Side-chain swaps in a nanobody against a Cytophagales DUF4296 protein

The starting design is a nanobody modelled against a largely helical surface of a DUF4296 domain-containing protein from Cytophagales.

Target: MRLIHPVNGRLERAMTMRTFLIIGLILFGCASKEAVPAGILTSEEMVEMYSEMYLAEEKVNRMGLPRDSAVKVFKIIERKVFEKTKVSDTVFRQSIHYYMDRPLEMEQIYTAVVDSLNLREQRTTVKSVKE

Starting design: EVQLLESGGGLVQPGGSLRLSCAASGRTLDDFLMAWFRQAPGKERELVSEIVGDEFINYADSVKGRFTISRDNSKNTLYLQMNSLKPEDTAVYYCNAIALLDVYDDGYWGQGTLVTVSS

Folding the sequences together gives this model.
């Protein structure tokens, strides 16, 4: 049974084990201006989208579905995330490509995603106790 | 808050049919993975069937070909059509809803409806 324990808001540890293998490595780009090109999400919007997609994947993982079923259900949830956020799949994927070439900005986005996920977990835990 | 209310259970002879209904209030069925579970006396609760939108439907092997899950969004109601019923289908049937966009929502359960298949 794969349990997501109430990790005391320490989602950071799980992401470190799987995701951060090489992210902190060298990479240098010239900083560009605060404004992003048309059709590209801002860093803040990227943080929201990555956070939403991480939670969507985690939701599917908690359902305990066989792999083929999990893929199908994830595609449905992913579509609902795009509808909820009013961000198109195309814009999100183009934005990922844009930031993959900008490692300092990408590192800031990932750090903020971890912070965002920790805050959301803390809020949910408090709400559960209150009810 | 979501409330789920099952109905349609009863006593039926082997080979018979029943249709279970689960009326949901508070939120639309489109927000959920909807499912039917059942619990026979002395056994653990088990998944019977589940549905997301009109794109994903799953059945337990023991009911495939005999049971059909469906939903009617205009009535916000989940259904389970049970045909060719067997004594082994005797159980309390539960409606279940798990929110698709809330990872921390453990889901909602109805109170159950009893189905008895006996001569």
């Amino acid at each position: 049974m794969r349990l997501i324990h109430p990790v005391n808001g320490r989602l950071e540890r799980a992401m470190t084990m799987r995701t951060f293998l090489i992210i902190g490595l060298i990479l240098f780009g010239c900083a560009s201006k605060e404004a992003v090109p048309a059709g590209i999400l801002t860093s803040e919007e990227m943080v929201e989208m990555y956070s939403e997609m991480y939670l969507a994947e985690e939701k599917v993982n908690r359902m305990g579905l066989p792999r083929d079923s999990a893929v199908k259900v994830f595609k449905i949830i992913e579509r609902k995330v795009f509808e909820k956020t009013k961000v198109s799949d195309t814009v999100f994927r183009q934005s990922i490509h844009y930031y993959m070439d900008r490692p300092l900005e990408m590192e800031q986005i990932y750090t903020a995603v971890v912070d965002s996920l920790n805050l959301r977990e803390q809020r949910t835990t408090v709400k559960s106790v209150k009810e | 808050e979501v409330q789920l209310l099952e109905s349609g259970g009863g006593l039926v002879q082997p080979g018979g049919s029943l249709r279970l209904s689960c009326a949901a209030s508070g939120r639309t069925l489109d927000d959920f993975l909807m499912a039917w579970f059942r619990q026979a006396p002395g056994k653990e609760r088990e998944l019977v069937s589940e549905i997301v939108g009109d794109e994903f439907i799953n059945y337990a092997d023991s009911v495939k070909g005999r049971f059909t899950i469906s939903r009617d969004n205009s009535k916000n109601t989940l259904y389970l059509q049970m045909n060719s019923l067997k004594p082994e289908d005797t159980a309390v049937y539960y409606c279940n809803a798990i929110a698709l966009l809330d990872v921390y929502d453990d889901g909602y359960w109805g109170q159950g409806t009893l189905v008895t298949v006996s001569s």

Nothing here is measured in a laboratory: the structures are predictions, and each effect is judged by computation. Numbering runs sequentially along each chain, without an antibody scheme.

The binder's CDR3 hydrogen-bonds to target K59 through the backbone at A99, D102 and D105, and lays L100, L101, V103 and Y104 against the surrounding helices. In CDR2, V52 meets target I76, E55 forms a salt bridge with target R79, and F56 rests further along that helix. CDR1 reaches target M63 and K80. Each design below is made from, and compared with, the parent sequence, meaning the best so far.

The first design, D30→G/Y104→L, replaces an aspartate with a backbone hydrogen bond to target K80 and a tyrosine lying against target E121 and T124. It is predicted to bind worse. The pose shifts, G30 only grazes K80, and L104 keeps T124 alone. A looser CDR1 or the missing ring could be responsible.

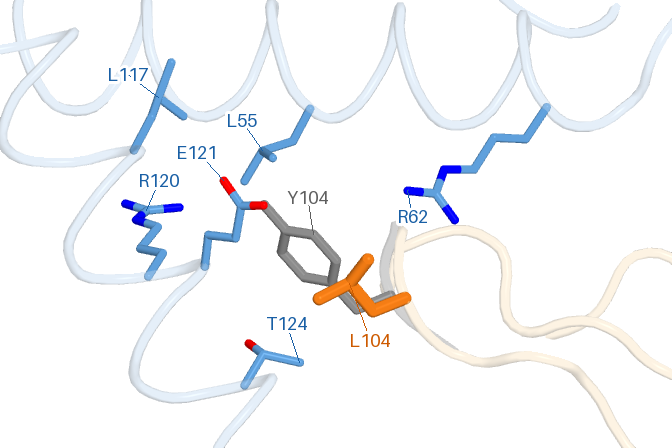
Y104→L near target R62, E121 and T124, with the old side chain gray, the new one orange and target residues blue. Dashes in these pictures mark polar contacts in a single prediction; only those that persist from model to model count as bonds in the text.

G53→D adds a side chain at a CDR2 position with no steady target contact. Predicted affinity rises, and the swap joins the parent sequence. D53 forms salt bridges with target R79 and K80, so the gain probably comes from placing a carboxylate beside two positive charges.

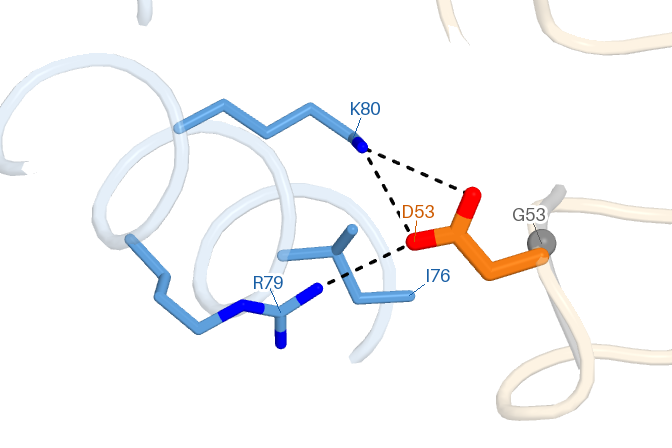
G53→D beside target I76, R79 and K80.

In L33→M/V103→L, the outgoing leucine touches target M63, and the valine touches target E58, K59 and R62. This design comes out ahead in the prediction, and both swaps are carried forward. M33 additionally reaches target L65, and L103 target L55. Longer nonpolar chains may bury more surface, though neither swap can be credited alone.

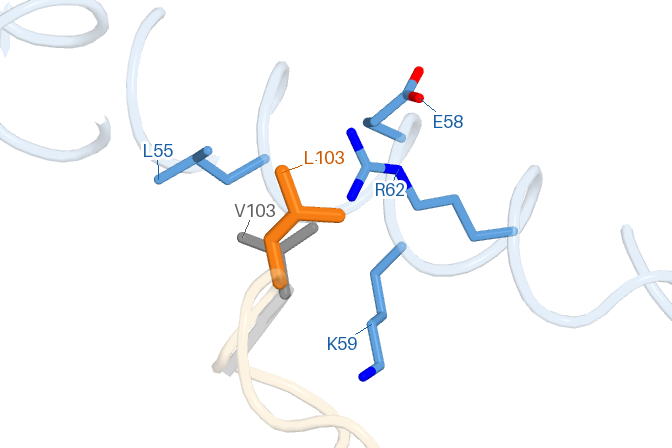
V103→L among target L55, E58, K59 and R62.

F32→Y/L100→F alters a phenylalanine without a consistent partner and a leucine seated against target M63, I77 and K80. The result is a poorer predicted binder. Y32 remains unengaged, while F100 loses M63 and gains a backbone hydrogen bond to target K59. The binder shifts and its D30 bond to K80 disappears, perhaps because the ring is awkward to accommodate.

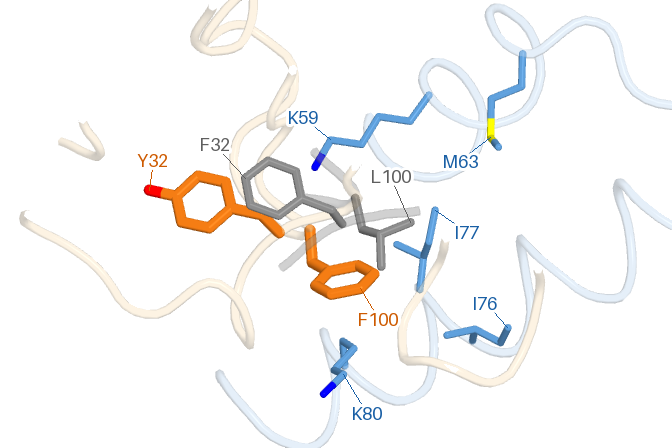
L100→F and F32→Y with target K59, M63, I77 and K80.

Next, L103→I/Y104→R changes the leucine contacting target L55, E58, K59 and R62 and the tyrosine contacting target E121 and T124. Predicted affinity is about the same, so the parent sequence stands. I103 keeps E58 and R62, and R104 keeps T124 while approaching the like charge of target K127. Both positions seem to allow some variation.

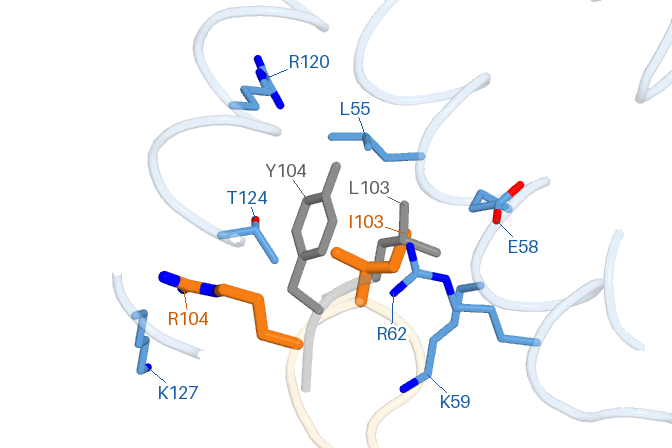
L103→I/Y104→R with target E58, R62, T124 and K127.

F56→I removes the ring that covers target S69, K72 and V73. Predicted affinity falls. Isoleucine merely brushes K72, and binder L103 loses target L55. A short, branched chain probably cannot span the helix surface as the flat ring does.

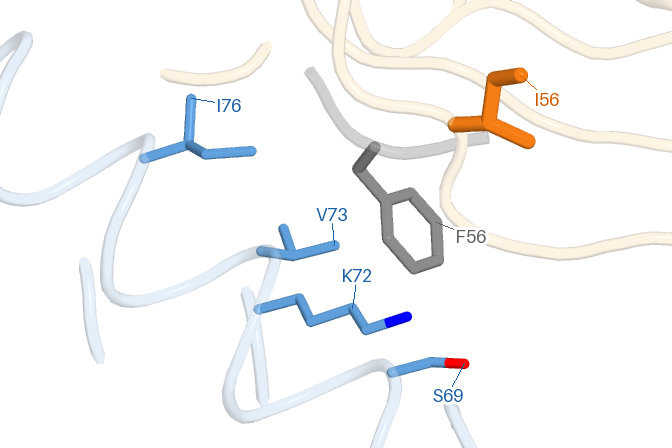
F56→I beside target S69, K72 and V73.

D30→S/L100→R replaces the aspartate bonded to target K80 and the leucine against target M63, I77 and K80. This design is predicted to bind far worse. It cannot be placed reliably on the target, so no contacts explain the loss. A positive charge on a nonpolar patch beside a lysine is a plausible cause, but the serine may contribute.

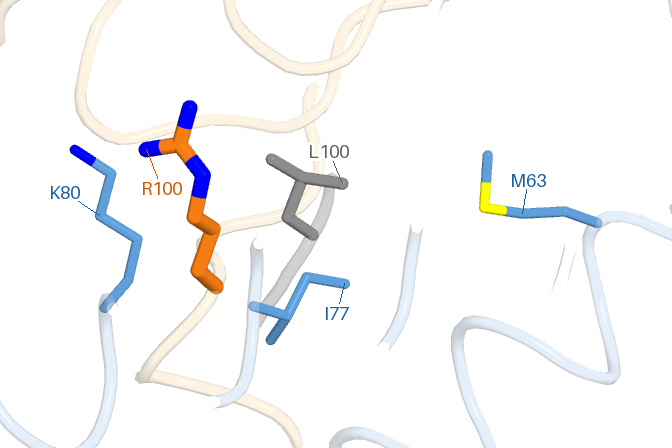
L100→R with target M63, I77 and K80.

With F56→D, a carboxylate replaces the ring over target S69, K72 and V73. The design comes out far behind in the prediction. In a shifted pose, D56 pairs with target R79, while binder D53 loses that partner and binder V52 leaves target I76. The new salt bridge apparently cannot repay the lost packing.

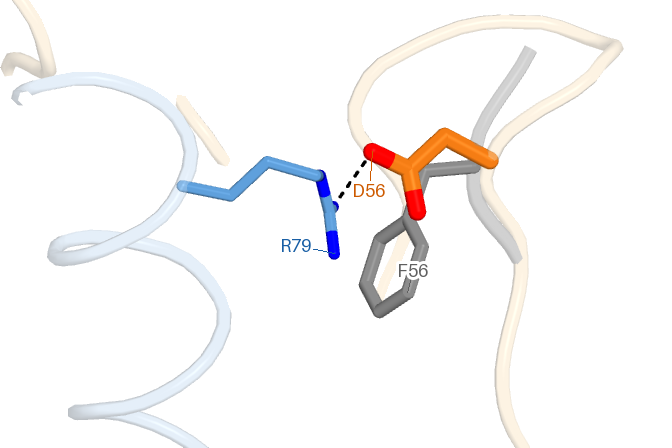
F56→D and target R79, with the old binder laid onto the new pose.

F56→M/Y104→R exchanges the same ring along with the tyrosine on target E121 and T124. It is a poorer predicted binder. M56 holds target K72 and V73 but not S69, and R104 lies against target T124 and the similarly charged K127. Since the arginine was tolerated in another pairing, losing the F56 ring is the likelier cause.

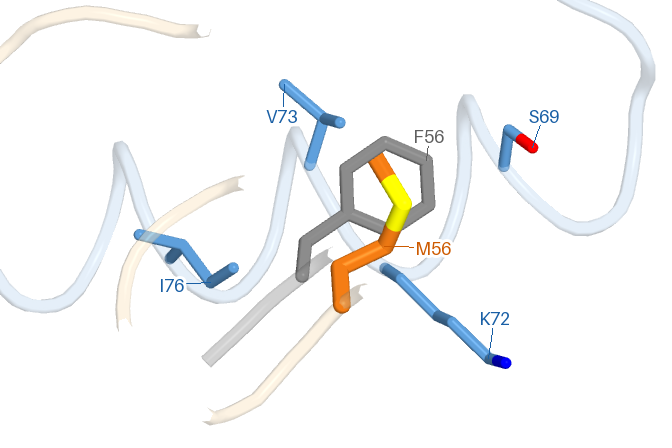
F56→M beside target S69, K72 and V73.

A99→E puts an acid where alanine makes a backbone hydrogen bond to target K59. Predicted binding is essentially unchanged, and the swap is not kept. The bond persists, presumably because it does not depend on the side chain.

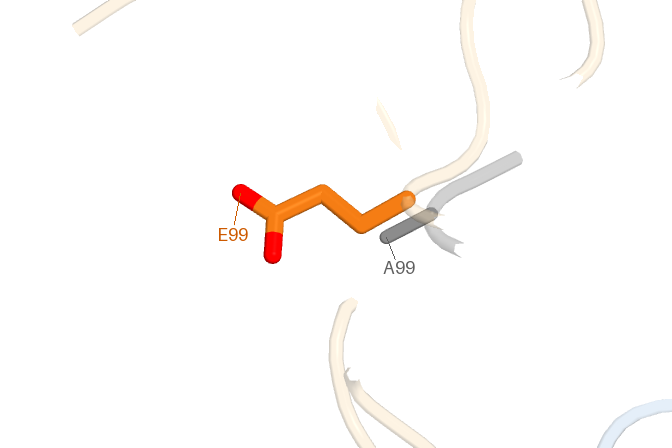
A99→E, with no target residue near enough to be drawn.

L103→I, now alone, reshapes the side chain touching target L55, E58, K59 and R62. It draws level with the parent sequence in the prediction and is set aside. Isoleucine retains all but K59, suggesting that the exact branching matters little here.

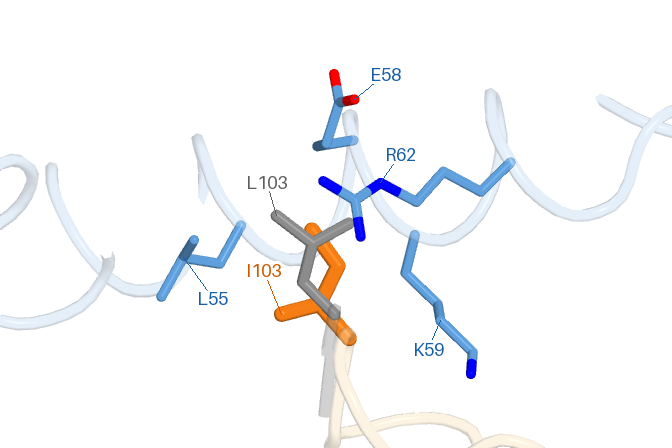
L103→I among target L55, E58, K59 and R62.

A99→Y/L103→V enlarges the alanine bonded to target K59 and returns the leucine on target L55, E58, K59 and R62 to valine. The pair is predicted to bind better and becomes the parent sequence. Y99 keeps the backbone bond, and V103 gives up L55. Elsewhere, binder D31 gains target K80 as L100 loses it, and binder Y104 gains target R62. The swapped residues' own contacts do not explain the improvement; the loops may settle differently.

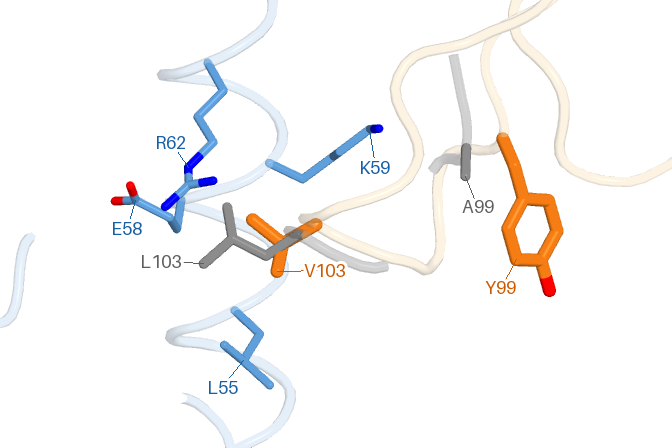
L103→V and A99→Y with target L55, E58, K59 and R62.

L100→A/V103→G trims the leucine on target M63 and I77 and the valine on target E58, K59 and R62. Predicted affinity falls sharply. The pose moves, A100 hardly reaches the target, and G103 offers only a backbone hydrogen bond to K59. Together, the two larger side chains probably anchor CDR3.

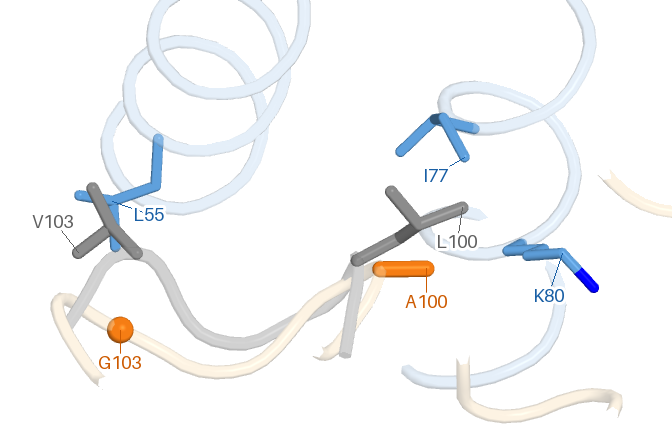
V103→G and L100→A with target L55, I77 and K80, the old binder laid onto the new pose.

In D53→E/L101→Y, the outgoing aspartate bridges target R79 and K80, and the leucine leans on K80. This design comes out behind in the prediction. E53 keeps R79 and touches target I76, and Y101 adds target I77, but binder E53 and D31 both lose contact with K80. The longer acid may fit the basic pair less well, although the tyrosine could also disturb it.

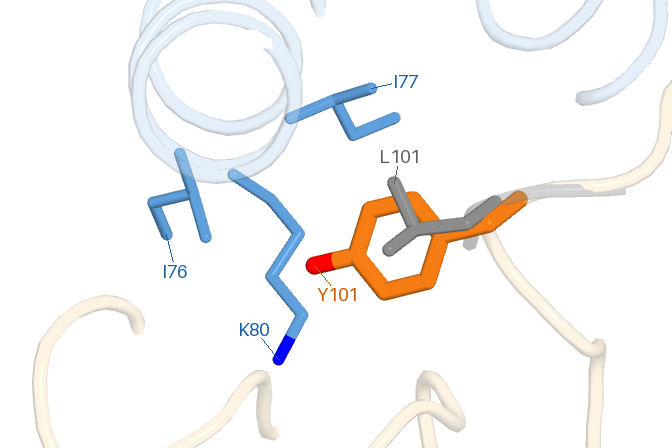
L101→Y beside target I76, I77 and K80.

V52→F/Y104→W enlarges the valine against target I76 and the tyrosine against target R62 and T124. It is a far poorer predicted binder. F52 spreads over target V73, I76, I77 and K80, while W104 moves to target R120 and E121. The contacts give no clear cause, though either ring might crowd the interface.

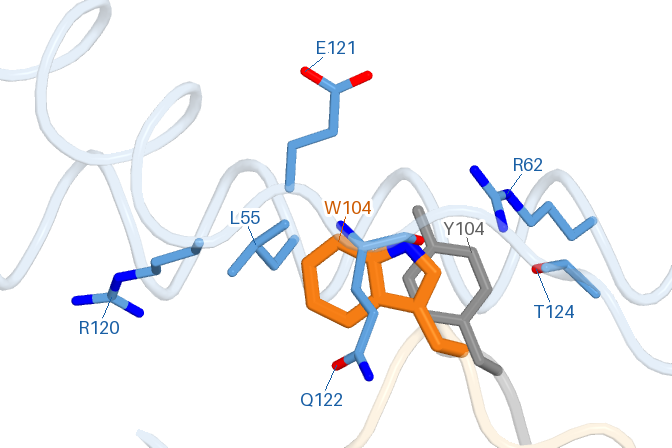
Y104→W near target R62, R120, E121 and T124.

The best design overall carries L33→M/G53→D/A99→Y, with position 103 back at its original valine. It is predicted to bind far better than the starting design, and its interface is modelled with confidence.

Final design: EVQLLESGGGLVQPGGSLRLSCAASGRTLDDFMMAWFRQAPGKERELVSEIVDDEFINYADSVKGRFTISRDNSKNTLYLQMNSLKPEDTAVYYCNAIYLLDVYDDGYWGQGTLVTVSS

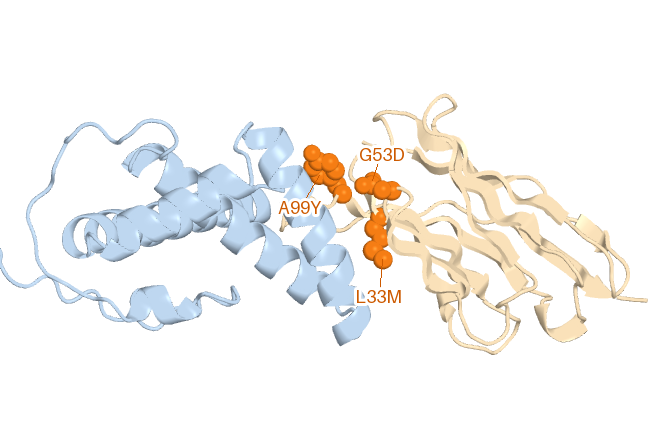
The whole final complex, with the target pale blue, the binder pale orange and side chains that differ from the start as orange spheres.

Against this target, the predictions favor acidic binder residues around target R79 and K80. D53, the only swap to improve predicted binding by itself, bridges both, supported by binder E55 and D31. They also favor an aromatic F56 over target S69, K72 and V73, leucine at binder position 100 against target M63 and I77, and valine, leucine or isoleucine at 103 beside target E58 and R62. The CDR3 backbone holds target K59, leaving latitude in the side chain at binder position 99. Binder M33 and Y99 belong to the favored sequence, though neither is tested alone.

The predictions disfavor giving up the F56 ring, especially for an acid, and trimming binder positions 100 and 103 together. On the weaker evidence of paired swaps, they also argue against replacing binder D30, lengthening D53, putting a positive charge or a ring at 100, and enlarging 52 and 104 at once.